The target is the small ribosomal subunit protein bS6 from Bacillota.

Target sequence: MGAKKASRRPKLGGANMKKYEIMYILNATLEETARKEEVSKLQSILEKNGAKVTDTKEWGVKDLAYPIKKQSKGYYVVLKVSAEAASLKEFDRLAKLDTNVIRHLITVDQD

Starting minibinder sequence: QEEDYFSFSGQLSELFKRAFSAILSALKRSSGKDKKEARIAYRKLLGIAREAVIKGPPSESEVRKKLDELKEKYPKYFIDDQ

In silico complex, binder last:
């Protein structure tokens, strides 16, 4: 037991860690630099909240079946993450507030 | 219990949440061949959900039809979504 240092990120074991898949869609009008910054920001949110991103696949720009937020295209990213539910809840909350994130889907990753 | 997380920012998120919750519960109960089959059903459910995100929201009746067909093919993994 012993809290030797004030820690903004507790060193809890992996007992509650599970594998998840996150797909999110970014505003396709973002220029490449801004898009890279947004991808990095979203990954950092996960890592700051105790998640471990184990794989990132950028599927690129795709047509949306109908306009979302006046956009007909989106930039798709799929993450594999090891995380506790609380880390995903915070990511979910911030993603819903992020105007660059059009849509997202968080599901348990099954082997 | 509360350890599994699901979120979908599109339409009909509660319909998907219930289906995912049911099959995740079934996966926890399953072993061997049943677990392999449950994973196949899970991947099909995920495909339906991803399609809804990518192509926009299908009508509620279209989503319900696809989910009903999946549940009819794999009934033992969706018992809790009845």
């Amino acid at each position: 037991m012993g809290a030797k240092k004030a820690s903004r990120r507790p060193k809890l074991g992996g007992a509650n860690m599970k594998k998840y898949e996150i797909m999110y869609i970014l505003n396709a009008t973002l220029e490449e630099t801004a898009r890279k910054e947004e991808v990095s920001k979203l990954q950092s949110i996960l890592e700051k909240n105790g998640a471990k991103v184990t794989d990132t696949k950028e599927w690129g720009v795709k047509d949306l079946a109908y306009p979302i937020k006046k956009q007909s295209k989106g930039y798709y990213v799929v993450l594999k993450v090891s995380a506790e539910a609380a880390s995903l809840k915070e990511f979910d909350r911030l993603a819903k507030l992020d105007t660059n994130v059009i849509r997202h889907l968080i599901t348990v990753d099954q082997d | 219990q509360e350890e599994d997380y699901f979120s979908f920012s599109g339409q009909l998120s509660e319909l998907f949440k219930r289906a995912f919750s049911a099959i995740l519960s079934a996966l926890k109960r399953s072993s061997g061949k049943d677990k392999k089959e449950a994973r196949i059903a899970y991947r099909k459910l995920l495909g339906i959900a991803r399609e809804a995100v990518i192509k926009g929201p299908p009508s509620e009746s279209e989503v319900r039809k696809k989910l009903d067909e999946l549940k009819e093919k794999y009934p033992k993994y969706f018992i809790d979504d009845q």

All structures and outcomes here come from comparing computed models, not from measurements.

What do the binder substitutions S7A and P57Y do together? Ser7 hydrogen-bonds to the target's Asp92 and pairs backbones with its Ile106, while Pro57 rests on target Tyr66.

The mutant is predicted to bind about as well, so the starting design stays the reference. Ala7 keeps the backbone pairing and packs against Asp92, suggesting that the hydroxyl is dispensable. Tyr57 only grazes Tyr66.

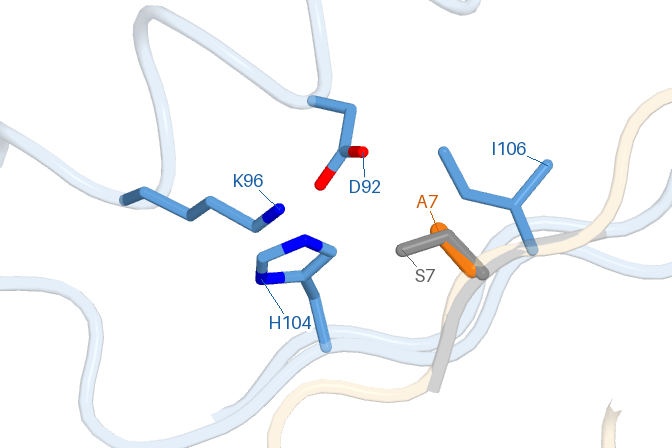
S7A, with the old side chain gray, the new one orange, and target Asp92, Lys96, His104 and Ile106 blue. Only one of the repeated predictions is pictured each time, with dashes for its possible hydrogen bonds; the description keeps to bonds found in a majority of the models.

How does V53F fare, given that Val53, in the binder's second helix, touches target Met23 and Leu105?

It far outperforms the reference in silico and replaces it. Phe53 keeps those contacts, reaches target Tyr24, Ile25, Arg103 and His104, and hydrogen-bonds to Arg103 through its backbone. It probably fills a partly hydrophobic patch that valine is too short to cover.

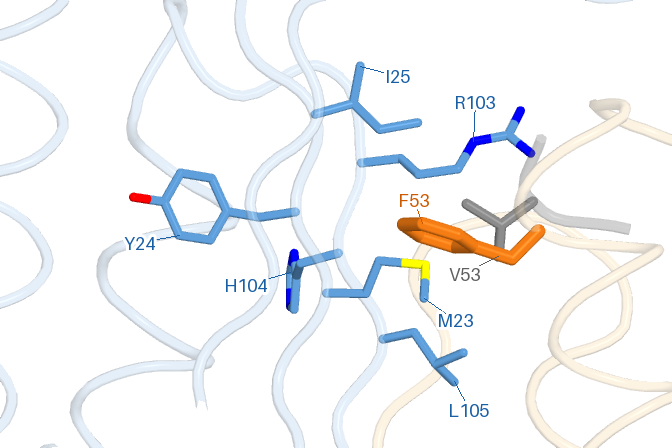
V53F among target Met23, Tyr24, Ile25, Arg103, His104 and Leu105.

Binder Phe8 lies on target Leu105, and binder Ile54 touches target Met23 and Tyr76. What follows from F8M with I54V?

The pair is predicted to boost binding and is carried forward. Met8 still covers Leu105, Val54 keeps Tyr76 but leaves Met23, and binder Ser9 gains a hydrogen bond to target His104. Slimmer side chains may let the surfaces settle together, though neither substitution can be credited alone.

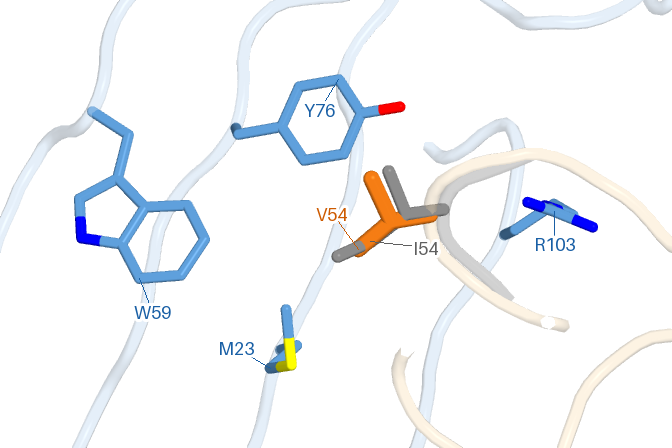
I54V near target Met23, Trp59, Tyr76 and Arg103.

What about D4V with R43H? Asp4 forms a salt bridge with the target's Lys18 and touches its Val108, while Arg43 skims target Asp111.

The predicted loss is large. Val4 moves onto target Thr107, His43 hydrogen-bonds to the backbone of target Gln110, and binder Glu3 takes up the bridge to Lys18. Binder Tyr5 loses target Tyr20 and Ala85, so Asp4 may help hold the loop in place.

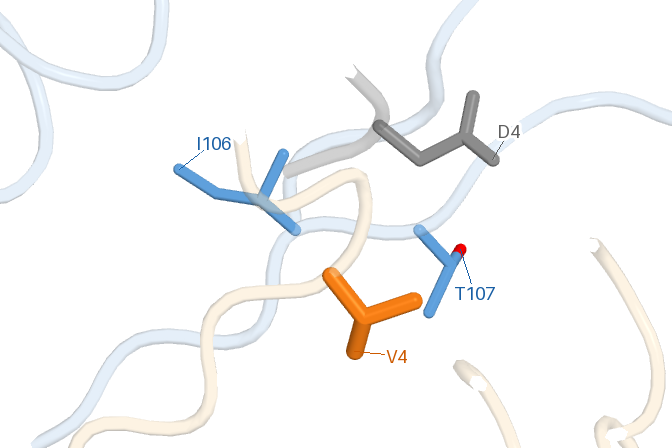
D4V near target Ile106 and Thr107, with the old binder laid onto the new pose.

What happens when S7A accompanies F53L? Ser7 hydrogen-bonds to target Asp92, and Phe53 spans target Met23, Ile25 and Arg103 through Leu105.

This mutant comes out ahead in the prediction and becomes the reference. Ala7 packs against Asp92, Leu53 keeps its patch apart from Ile25, and binder Val54 shifts from target Tyr76 to target Leu64, pairing backbones with target Tyr66. The earlier even result with S7A hints that leucine's fit is responsible, but no mutant isolates it.

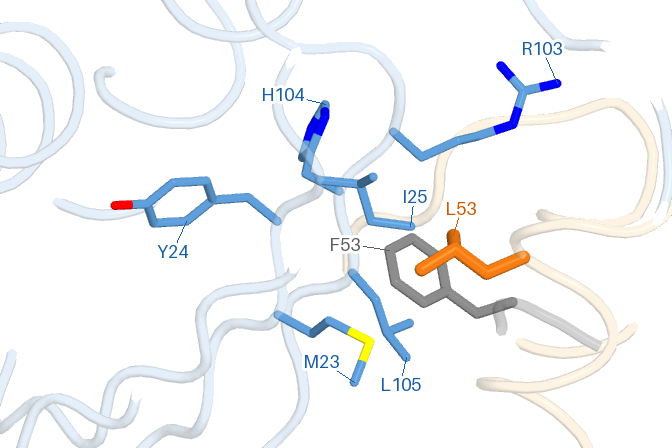
F53L among target Met23, Tyr24, Ile25, Arg103, His104 and Leu105.

Leu24, in the binder's first helix, leans on target Val108 and Gln110. What does L24N do?

Predicted binding is essentially unchanged, and leucine stays. Asn24 hydrogen-bonds to Gln110, binder Arg39 bonds to that residue's backbone, and binder Arg43 forms a salt bridge with target Asp111. These polar contacts may offset the lost packing.

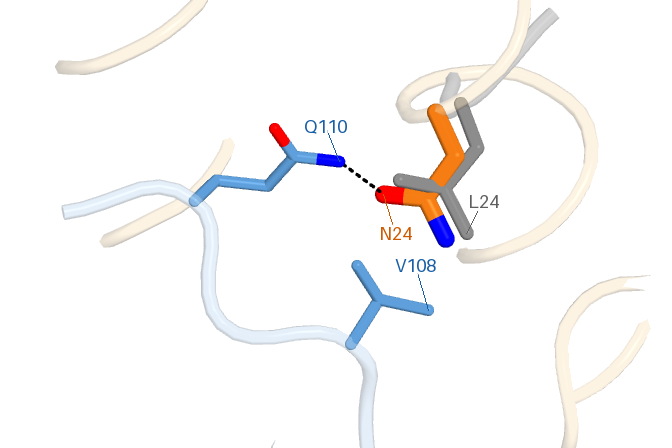
L24N beside target Val108 and Gln110.

How does M8Y with A49M compare, when Met8 sits on target Leu105 and Ala49 only brushes it?

It underperforms by a wide margin in silico. Tyr8 still meets Leu105 and Met49 hardly reaches target Thr107, while binder Phe6 loses Leu105 and binder Leu53 loses target Met23. The added bulk may push these neighbors away.

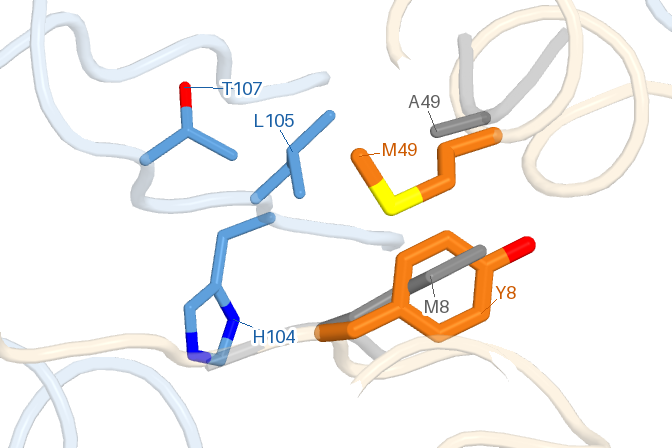
M8Y and A49M near target His104, Leu105 and Thr107.

What is the effect of L24T with Y42D? Leu24 and Tyr42 both touch target Gln110; the leucine also contacts target Val108, whose backbone hydrogen-bonds to the tyrosine.

The mutant is predicted to bind far worse. It cannot be placed reliably on the target, so its contacts are unknown. Since position 24 tolerates asparagine, suspicion falls on replacing the long aromatic Tyr42 with a short, charged residue.

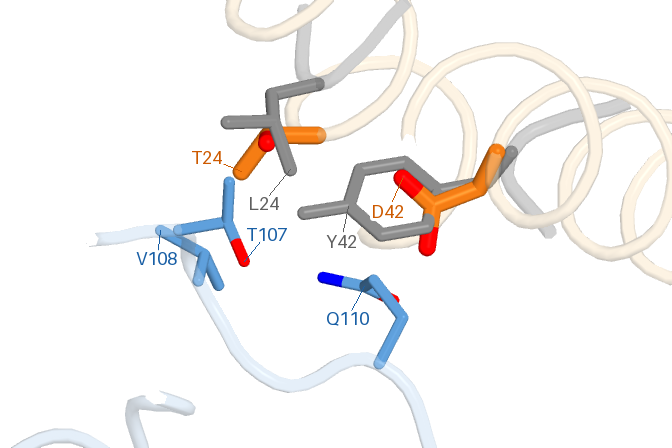
L24T and Y42D laid onto the earlier design's pose, near target Thr107, Val108 and Gln110.

Binder Ser9 touches target Arg103 and hydrogen-bonds to the backbone and side chain of target His104, while binder Pro58 lies against target Tyr66. What comes of S9W with P58I?

The pair is predicted to diminish binding sharply, and the modelled complex is too uncertain to show contacts. Tryptophan plausibly neither fits serine's space nor replaces its hydroxyl, though losing the proline may also matter.

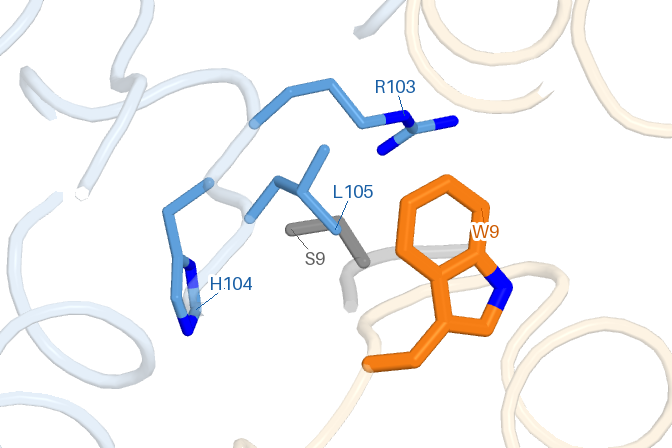
S9W laid onto the earlier design's pose, beside target Arg103, His104 and Leu105.

Where does M8H with R43P land? Met8 covers target Leu105, and Arg43 has no stable partner on the target.

It comes out far behind in the prediction. His8 still touches Leu105 and Pro43 finds no partner, but hydrogen bonds from binder Ser9 to the target's His104 side chain and from binder Val54 to target Tyr66 disappear. Proline may distort the second helix, and histidine may be too polar for Leu105.

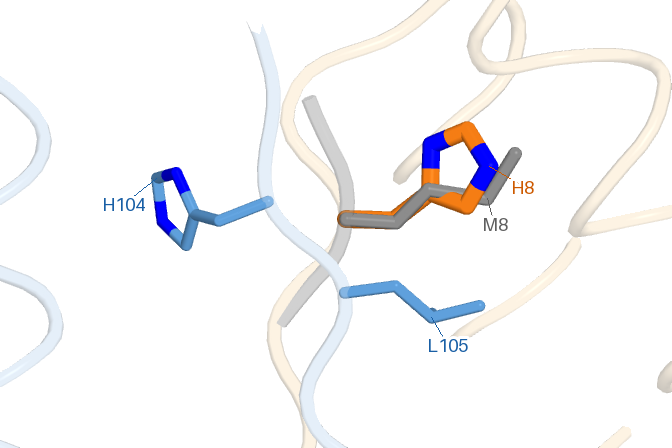
M8H beside target His104 and Leu105.

What if L53V and V54I restore the starting residues there? Leu53 covers target Met23 and Arg103 through Leu105, and Val54 engages target Leu64 and Tyr66.

The result is a predicted loss. Val53 no longer reaches target His104 or Leu105, and Ile54 touches target Leu64 and Tyr76 without the backbone bond to Tyr66. This fits the idea that position 53 needs more reach than valine offers, although both positions change.

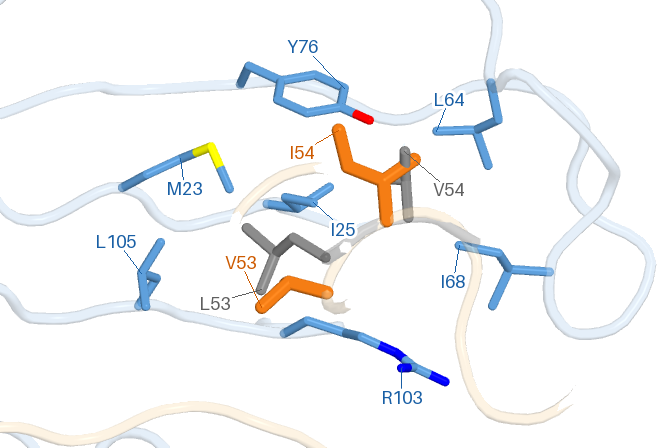
L53V and V54I among target Met23, Ile25, Leu64, Ile68, Tyr76, Arg103 and Leu105.

Does E2N matter, given Glu2's faint contact with target Ala15, Asn16 and Lys18?

The mutant comes out about level in the prediction and is not adopted. Asn2 makes no lasting contact, although binder Glu3 gains a backbone hydrogen bond to target Tyr20. Position 2 probably contributes little.

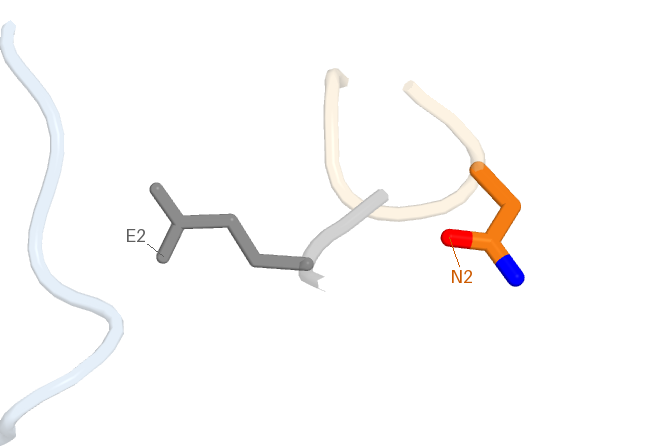
E2N, with the old binder laid onto the new pose and no target residue close enough to draw.

And E2D with L46F? Glu2 skirts the target around Asn16, while Leu46 lightly touches target Glu21, Leu105 and Thr107.

Predicted binding is much worse. Asp2 remains peripheral, and Phe46 presses on the residues leucine only brushed, but binder Arg50 loses its salt bridge to Glu21, and binder Val54 and Pro57 lose contacts with target Tyr66. The ring may wedge the helix away.

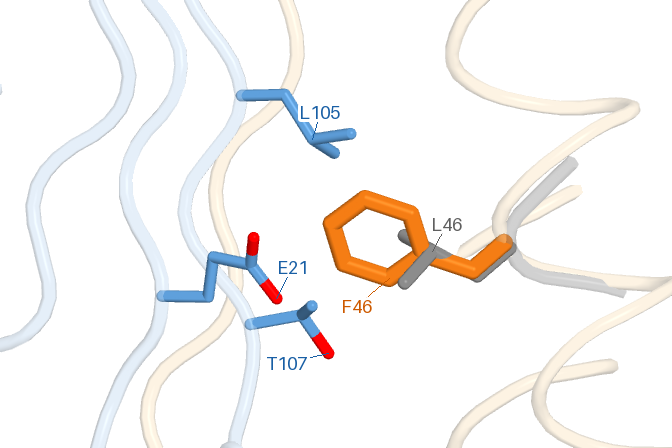
L46F against target Glu21, Leu105 and Thr107.

Binder Ala7 nestles against target Asp92 and Ile106, and binder Tyr42 holds target Val108 and Gln110. How do A7M and Y42Q play out?

They underperform heavily in silico. Met7 keeps alanine's contacts and adds target Lys96, but Gln42 scarcely reaches its partners, and bonds to target His104 and Tyr66 are lost elsewhere. Removing Tyr42 is again a likely cause, though crowding by methionine cannot be excluded.

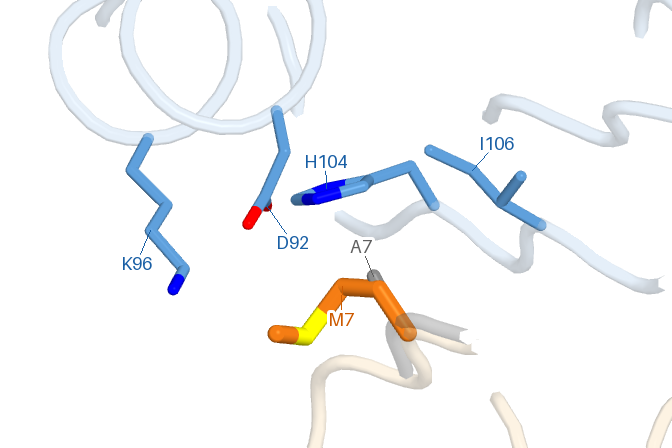
A7M among target Asp92, Lys96, His104 and Ile106.

What does Y5H with P58D bring? Tyr5 sits among target Tyr20, Ala85, Leu88, Lys89 and Ile106 and hydrogen-bonds to target Asp92, while Pro58 touches target Tyr66.

Predicted binding holds about steady, and the reference stands. His5 loses Asp92 but keeps the rest of the pocket, and Asp58 has no settled contact. A smaller ring seems sufficient at position 5, and Pro58 appears dispensable.

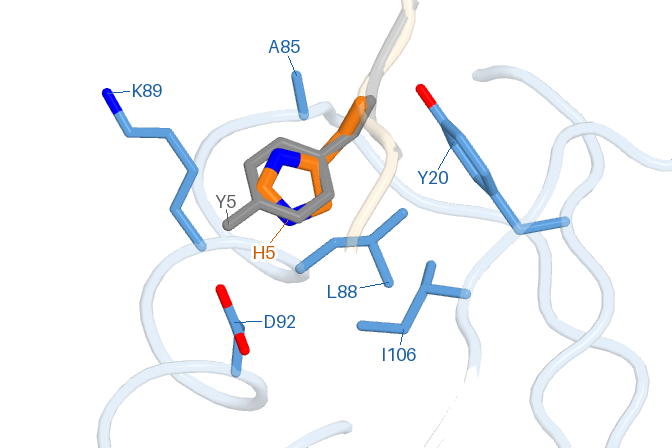
Y5H among target Tyr20, Ala85, Leu88, Lys89, Asp92 and Ile106.

How does L27Y with P57Y do, where Leu27 contacts target Gln110 and Pro57 contacts target Tyr66?

The mutant falls far behind in the prediction. Tyr27 keeps Gln110, but Tyr57 leaves the target, binder Leu53 loses target Met23, and binder Val54 loses its bond to Tyr66. P57Y is tolerated alongside S7A in the starting design, so either Tyr27 is costly or the proline matters more in this reference; the contacts do not settle which.

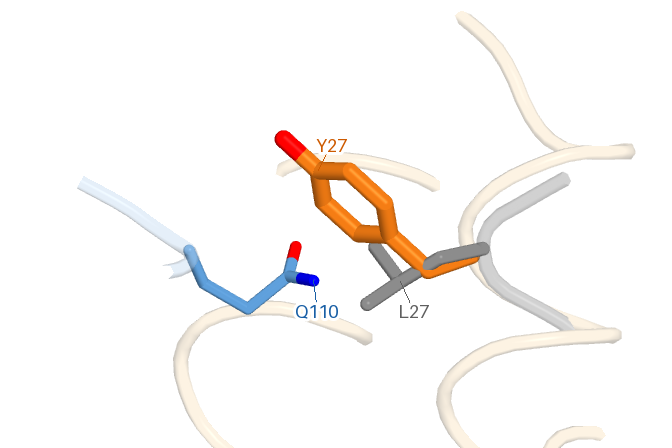
L27Y beside target Gln110.

The best design overall carries S7A, F8M, V53L and I54V. It is predicted to bind far better than the start, with a confidently modelled interface.

Final sequence: QEEDYFAMSGQLSELFKRAFSAILSALKRSSGKDKKEARIAYRKLLGIAREALVKGPPSESEVRKKLDELKEKYPKYFIDDQ

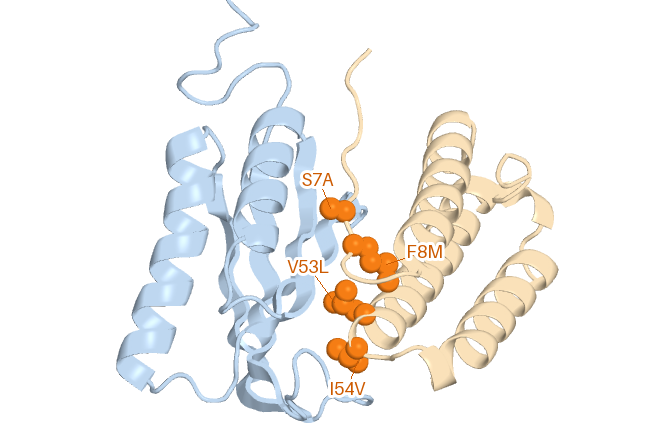
The final complex, with the target pale blue, the binder pale orange, and side chains that differ from the start as orange spheres.

The predictions favor a binder loop that pairs backbones with the target strand at His104 and Ile106. In that loop they support aspartate at position 4 facing target Lys18, a ring at 5, a small residue at 7, methionine at 8 against target Leu105, and serine at 9 for hydrogen bonding.

On the binder's second helix, the clearest preference is for a hydrophobic side chain longer than valine at 53, over target Met23 and Leu105, with leucine there and valine at 54 in the best combination. The models also favor keeping binder Tyr42 against target Val108 and Gln110, and binder Arg50 paired with target Glu21.

Bulky replacements at binder positions 9, 46 and 49, polar rings at 8, proline at 43, and tyrosines at 27 and 57 together all accompany large predicted losses. They are best avoided, although each warning rests on paired substitutions.